Mutating a minibinder against an Aquimarina beta propeller

The target was a WD40-like Beta Propeller Repeat protein from Aquimarina.

Target sequence: MKPKTLIACIVFCSWLSQPIQSQSISNSKPITEEGEYSTPVWSPDGQKILFTDHHNDELFVIDLIHENKITKVKNGQGIGYLANWSTDSKSIIFREKPKDGLFSDILVKSINLKTKAEKTLNNVHPDNTDLSLQKKSNKNLIVYINLQTLKLEAKEGINGKPWVITKEEGQYYHPIVSPDQKQVVVHEGPNIYLYPIYKKQERISLGYGLASSWLPNNNGVITFEDKSIDGHTISASDLFYISAKTVSKTQLTNSNDIIETWGDVSPDGKRIAFSDEKSGRIFIADLNFKN

Starting binder sequence: MEKLLKLVREMKEMLDNGDFYVDDLIEEYEDIKKELEKYGFYEELESLDKAFKQLKKANPPPPPELFTIYRHIYKQLSEVEKKVEKLLKK

In silico complex, binder last:
Amino acid sequence: MKPKTLIACIVFCSWLSQPIQSQSISNSKPITEEGEYSTPVWSPDGQKILFTDHHNDELFVIDLIHENKITKVKNGQGIGYLANWSTDSKSIIFREKPKDGLFSDILVKSINLKTKAEKTLNNVHPDNTDLSLQKKSNKNLIVYINLQTLKLEAKEGINGKPWVITKEEGQYYHPIVSPDQKQVVVHEGPNIYLYPIYKKQERISLGYGLASSWLPNNNGVITFEDKSIDGHTISASDLFYISAKTVSKTQLTNSNDIIETWGDVSPDGKRIAFSDEKSGRIFIADLNFKN
Amino acid sequence: MEKLLKLVREMKEMLDNGDFYVDDLIEEYEDIKKELEKYGFYEELESLDKAFKQLKKANPPPPPELFTIYRHIYKQLSEVEKKVEKLLKK
Repeated sequence: MKPKTLIACIVFCSWLSQPIQSQSISNSKPITEEGEYSTPVWSPDGQKILFTDHHNDELFVIDLIHENKITKVKNGQGIGYLANWSTDSKSIIFREKPKDGLFSDILVKSINLKTKAEKTLNNVHPDNTDLSLQKKSNKNLIVYINLQTLKLEAKEGINGKPWVITKEEGQYYHPIVSPDQKQVVVHEGPNIYLYPIYKKQERISLGYGLASSWLPNNNGVITFEDKSIDGHTISASDLFYISAKTVSKTQLTNSNDIIETWGDVSPDGKRIAFSDEKSGRIFIADLNFKN
Repeated sequence: MEKLLKLVREMKEMLDNGDFYVDDLIEEYEDIKKELEKYGFYEELESLDKAFKQLKKANPPPPPELFTIYRHIYKQLSEVEKKVEKLLKK
């Protein structure tokens, strides 16, 4: 009986010492064929994903509830760059260079997915990085890079008095506002910084990488860390989660077969979409977050 | 001043075509920077220098979210082009 007791004790200790992942992904599946697809964005209703090509020249929508049917919505030079959904999930908001126009002539437009009706949005500046913030409230938060100073600024409403968010020296880019609009992540060089929007508090460094999505519960961000051998193509990348509360960093992927970039969290927080730079496919996976 | 105009037009063409490497833009900017300093385009120089410092800090390949910075560069180059064309016309 002694050897069995010793074996049971060894097995029990191994069981108790087993690491428990607090955040992970599982069940990664491609939702497109091979191609040059990138930068997936969930619709607010969770039923569709917007994506583009590697050159940002196409707008694609995949309908997750209708057998993953892909629609080519529109094409144009740079049209896919940070395109986003209207809040009602019915339209895509995008930048368009007019036919025969110059790069300086870019307008912000919307296209209704059902009717195909297009509308020019004259109250949205094409230099705003988050086109989804064009709301109808009288105090819409607007967060943007001031292109004369390269500082992150905010204002409330188009006629609001702006204030500077990024008081530290640097040239900032790619702000991502939290769903509750209390915080923003922004980039300076290779690093991610977390700022309060309305409070004078010190920024928090989130470290190296590129942020792509907030969790809908405001607890943290999805990032990726891409590498390039030739300076033109991405040769390796993985997805990470960084807590906005503790700054803890969890690696979500560790695969050589998939070069994961541009993770986007579903509105219910239960799934993540991402690009694979190797196959040019869009993937979806389950997002397993421990409370 | 004709050198500056040529360099500005060449970079605007690169941006319009969308067929460029970030390192090539940065290298060509060094020549533009010297010409801007020489002719005293200090407002445009300050704005462009900040934008190109941003490009230098991004890891290669540059993230697609830098499109707004490329658009800003294009606008500043267009202001330089306009000013130089007026000066050469005299």

No binding was measured for this work; all structures and outcomes are predictions.

The D16N variant of the binder was a keeper, predicted to bind the target better. The starting design had no reliable placement on the target, whereas the variant's N16, in helix 1, hydrogen-bonded through its backbone to target Q77. Asparagine keeps the size of aspartate but drops the negative charge, which may have suited this surface better. This variant became the reference, the best design so far and the base for the next mutation.

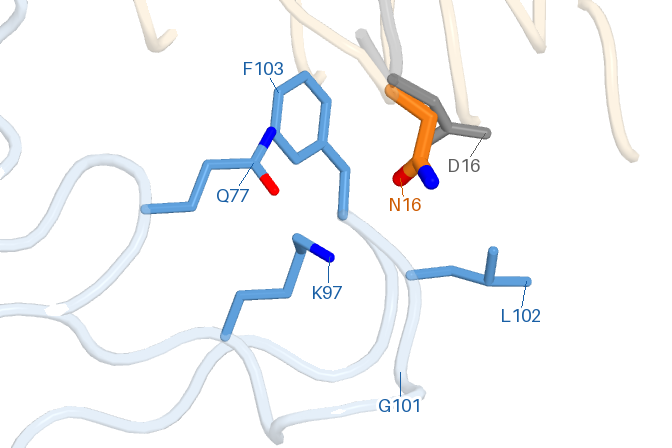
D16N, with the old side chain in gray, the new one in orange, and target Q77, K97, G101, L102 and F103 in blue. These views use one predicted model apiece and draw its polar contacts as dashes; the description keeps to bonds found in a majority of the models.

When F67L was made in the reference, predicted binding went down. F67, in binder helix 4, had rested against target Y81, R95, F103 and I106, and with leucine the binder had no dependable pose. A flat ring probably fitted this largely aromatic and hydrophobic patch better than a branched side chain did. F67 stayed.

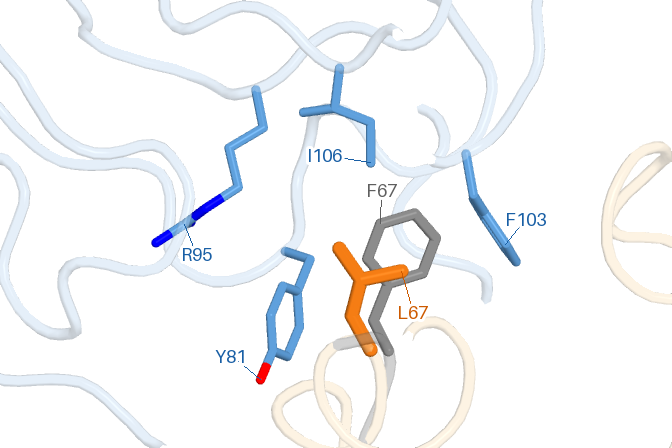
F67L beside target Y81, R95, F103 and I106.

The consequence of S47A was weaker predicted binding. S47, in binder helix 3, had only grazed target Q148, yet removing its hydroxyl left the binder's placement uncertain. So faint a contact did not explain the result. Serine was retained.

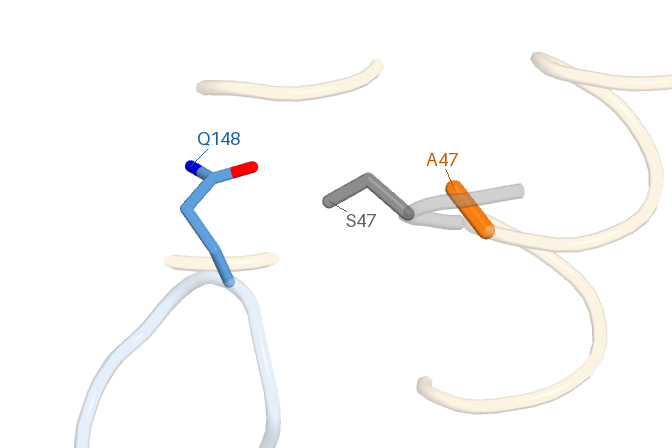
S47A beside target Q148.

The F67A variant was dropped, as it was predicted to bind worse. Alanine removed the whole ring that had lain against target Y81, R95, F103 and I106, and no convincing pose remained. A methyl group was presumably too short to span that patch.

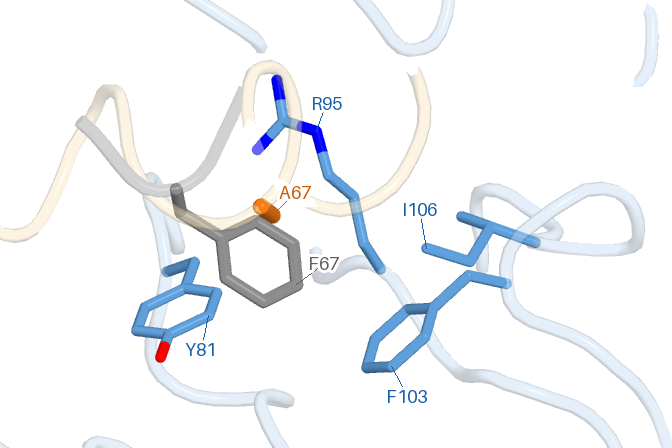
F67A with target Y81, R95, F103 and I106.

With L66I in the binder, modelled binding fell. L66, in helix 4, had made only glancing contact with target Y81, and the isoleucine variant could not be placed reliably. Isoleucine branches next to the backbone and favors helices less than leucine does, which may have mattered more than the contact itself. L66 was kept.

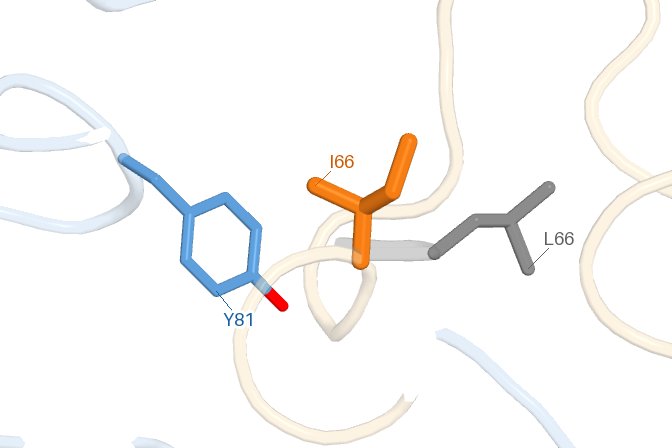
L66I beside target Y81.

F67V resulted in weaker predicted binding and was discarded. Where phenylalanine had met target Y81, R95, F103 and I106, valine gave no settled pose. Leucine, alanine and valine had now all fallen short, suggesting that hydrophobicity alone could not replace the ring in this reference's pose.

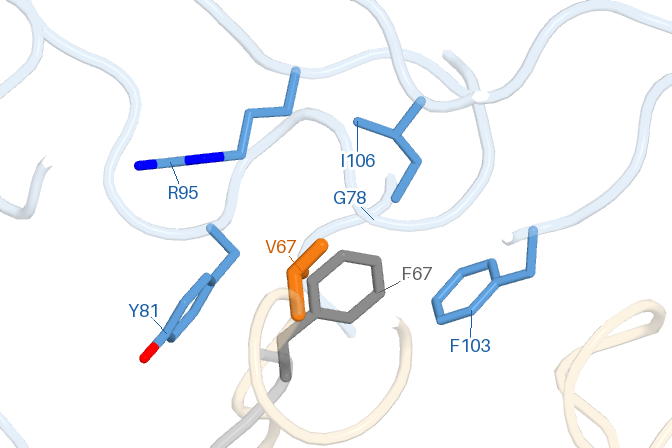
F67V with target G78, Y81, R95, F103 and I106.

The variant combining P61R and P63E was a keeper, predicted to bind far better. In a binder loop, P61 had lain against target H232, T233 and I234, and of these R61 retained I234. In helix 4, P63 had packed against target L210 and W262, whereas E63 hydrogen-bonded to target N56.

The pose also shifted. Binder P62 and P64 came to rest on target L210, and P64 also met target H174. Binder Y21 left target H232, binder Q54 left target Y173, and binder K57 lost its salt bridge to target E188. Replacing rigid prolines may have let this segment settle into a better fit, although neither mutation could be credited alone. Both joined D16N in the new reference.

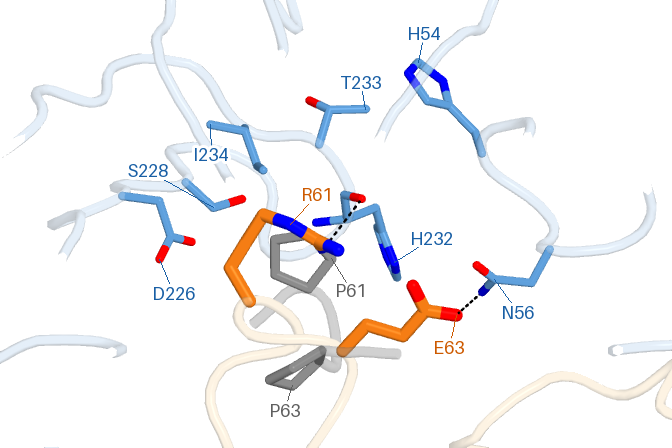
P61R and P63E with target H54, N56, D226, S228, H232, T233 and I234.

When N17E was introduced, predicted binding stayed about the same. Both residues hydrogen-bonded from binder helix 1 to target Q77 through the backbone, which probably explained why the side chain mattered little. The reference kept N17.

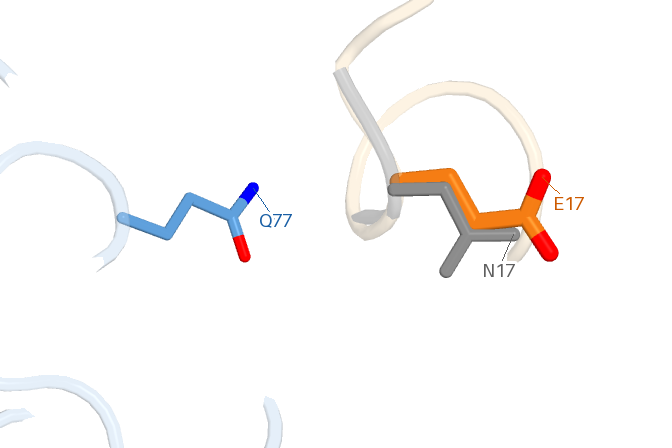
N17E beside target Q77.

The consequence of E65Q together with Y74S was much weaker predicted binding. In binder helix 4, Q65 lay against target Y173 just as E65 had. Y74, however, had packed against target F103, while S74 made no lasting contact. Binder K50 also lost its packing against target Q171. The missing ring-to-ring contact seemed the likeliest cause, but this variant could not separate the two mutations. Neither was kept.

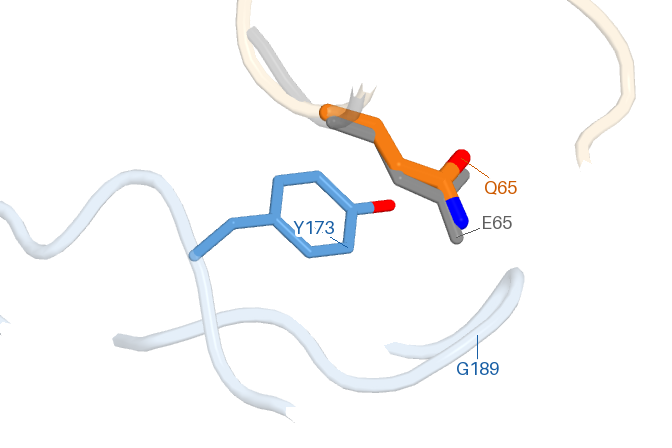
E65Q with target Y173 and G189.

The K12Q variant brought no clear gain or loss in predicted binding. Neither lysine nor glutamine at this helix 1 position touched the target consistently, so the positive charge appeared dispensable. The reference was unchanged.

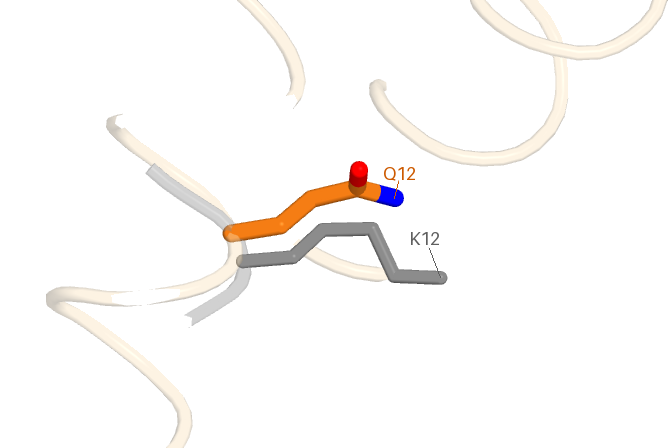
K12Q, with no target residue near enough to draw.

With F67Q in the binder, modelled binding held roughly steady. Since the pose had shifted, F67 packed only against target Y81, and glutamine did the same. The ring that had seemed necessary for the broader patch was apparently replaceable here, perhaps because a flat amide can also lie against tyrosine. A position's tolerance may therefore change when the pose does. F67 remained in the reference.

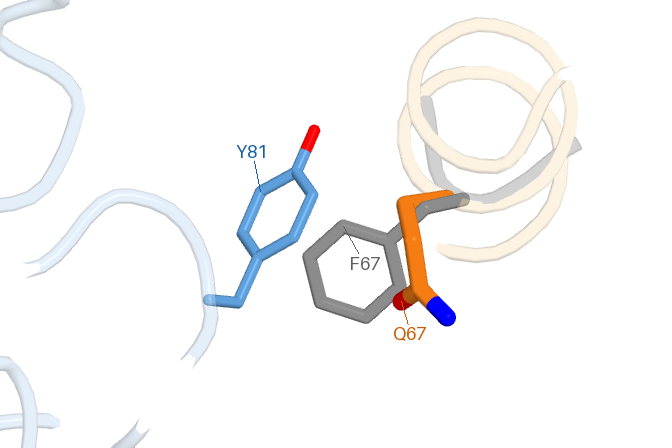
F67Q beside target Y81.

K75Y resulted in preserved binding, as predicted by the model. K75, in binder helix 4, had lain along target L147 and Q148. Tyrosine packed against Q148 and hydrogen-bonded to it but gave up L147, while binder P64 lost contact with target L210. The gains and losses may have cancelled, and the mutation was not carried forward.

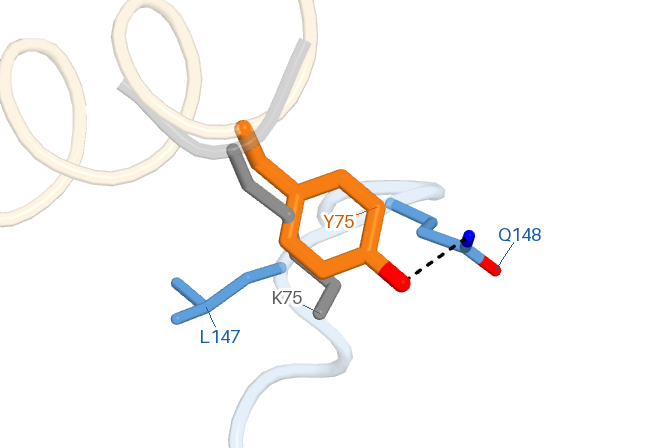
K75Y with target L147 and Q148.

The variant pairing H72A with K75Y showed neither gain nor loss in predicted binding. Binder H72 had hydrogen-bonded to the backbone of target L147 and packed against target L150. Alanine lost the bond but touched both leucines, and binder Y75 kept the lysine's contacts with target L147 and Q148.

Elsewhere, binder S47 gained a hydrogen bond to target Q148, binder Q76 gained one to the backbone of target L147, and binder T68 met target I145, while binder P64 left target L210. This edge of the interface seemed to accept alternative arrangements, and added contacts did not guarantee an improvement. Neither mutation was adopted.

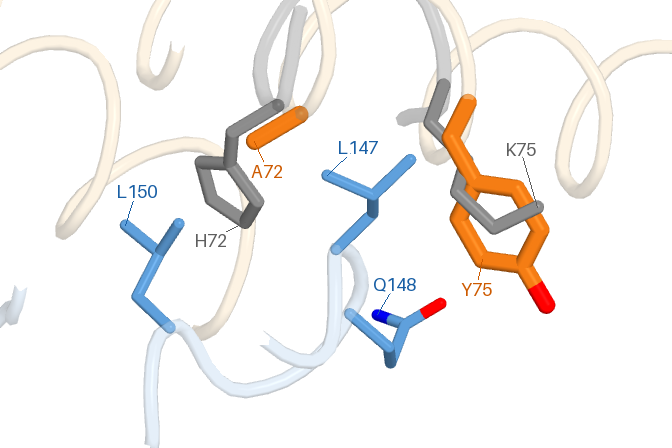
H72A and K75Y with target L147, Q148 and L150.

When E27D was made, predicted binding stayed put. The mutation shortened a side chain in binder helix 2 without changing its charge, and neither version had a persistent contact with the target. E27 was retained.

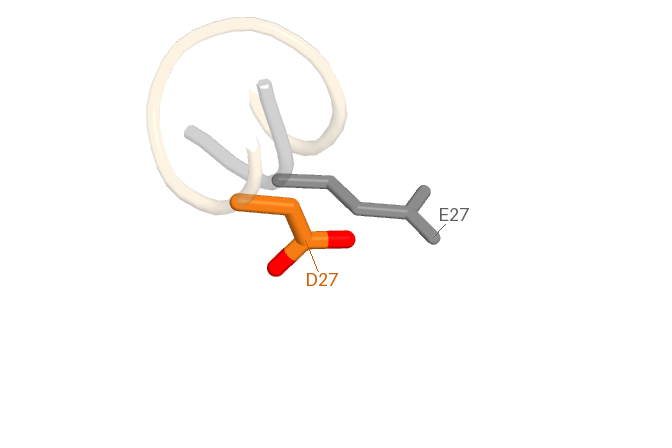
E27D, with no target residue close enough to show.

The consequence of R61L was a large loss of predicted binding. Binder R61 had packed against target I234, whereas leucine only brushed target Y173, G189, L210 and D226. A new contact between binder H72 and target Q148 did not compensate. Leucine lacks arginine's reach and positive charge, either of which could matter near the acidic D226. R61 stayed.

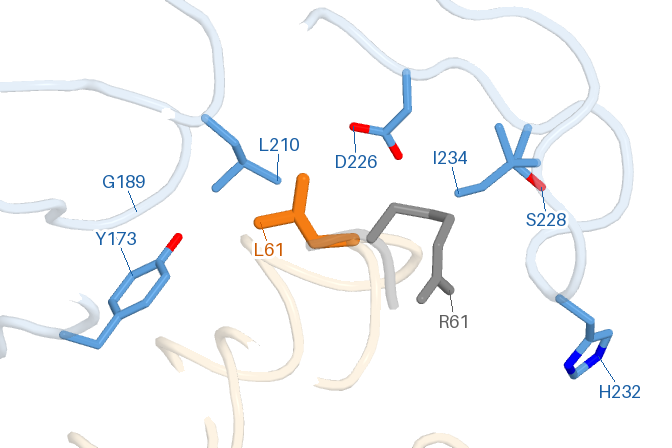
R61L with target Y173, G189, L210, D226, S228, H232 and I234.

The P62N variant was a keeper, with far better predicted binding. In the binder loop, P62 had rested on target L210, while N62 packed against target Y173 and hydrogen-bonded to it. Its neighbor R61 gained a salt bridge to target D226, packing against target S228 and a hydrogen bond to the backbone of target G231. Binder K50 lost its packing against target Q171. Asparagine plausibly helped both by supplying a polar partner for the tyrosine and by freeing the backbone so that the arginine could engage. This variant became the reference.

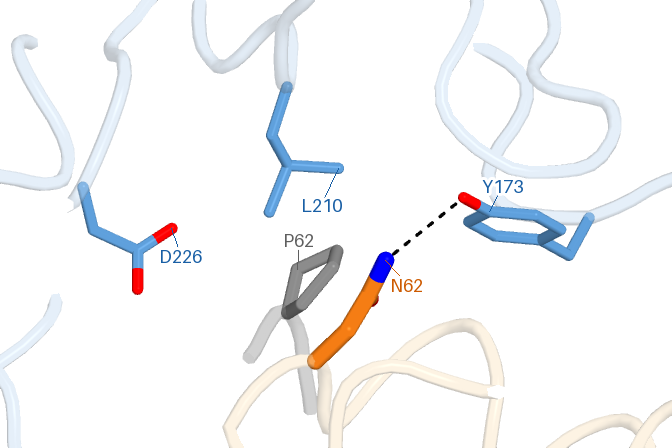
P62N with target Y173, L210 and D226.

With E65Q alone added to that reference, predicted binding was about unchanged, and the mutation was not kept. Either side chain packed against target Y173, although binder K50 lost its salt bridge to target E169 in the variant. This pointed to Y74S as the main cause of the large drop when the two were paired, with the caveat that the reference had since changed.

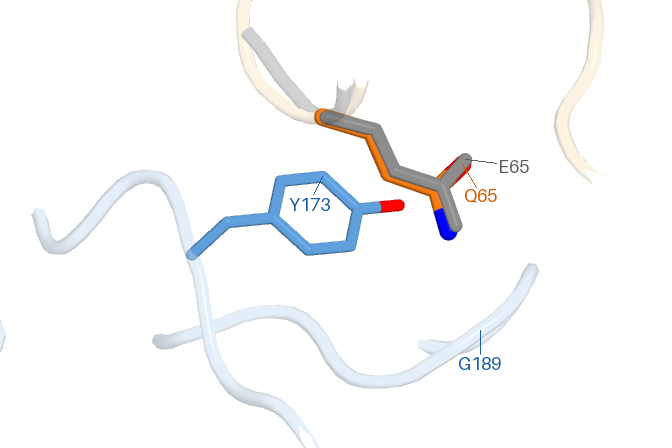
E65Q beside target Y173 and G189.

The best design overall carried D16N, P61R, P62N and P63E. It was predicted to bind far better than the starting design, and its interface was modelled with confidence.

Final binder sequence: MEKLLKLVREMKEMLNNGDFYVDDLIEEYEDIKKELEKYGFYEELESLDKAFKQLKKANPRNEPELFTIYRHIYKQLSEVEKKVEKLLKK

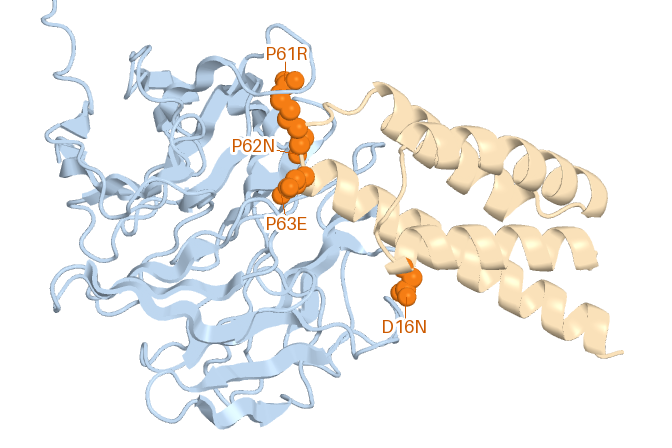
The final complex, with the target in pale blue, the binder in pale orange and the side chains that differ from the start as orange spheres.

Against this target, the predictions favored an interface carried by binder helix 4 and the loop before it, supported by helix 1. The loop did best with a long, positive arginine at 61, reaching target D226 and the stretch from S228 to I234, and an asparagine at 62 to bond with target Y173. Binder E63 supplied a hydrogen bond to target N56, though it was never tested alone, and binder P64 sat against target Y173, H174, L210 and W262. At binder position 16, neutral asparagine was preferred to aspartate. In the final model it packed against target K97 and L102 and bonded to the backbone of target G101 and F103. An aromatic side chain at binder position 74, against target F103, also appeared valuable.

The predictions argued against leucine at binder position 61 and probably against serine at 74. In the earlier pose they also disfavored S47A, L66I and leucine, alanine or valine at 67, although glutamine was tolerated there after the shift. The substitutions tried at binder positions 12, 17, 27, 65, 72 and 75 offered no clear predicted gain.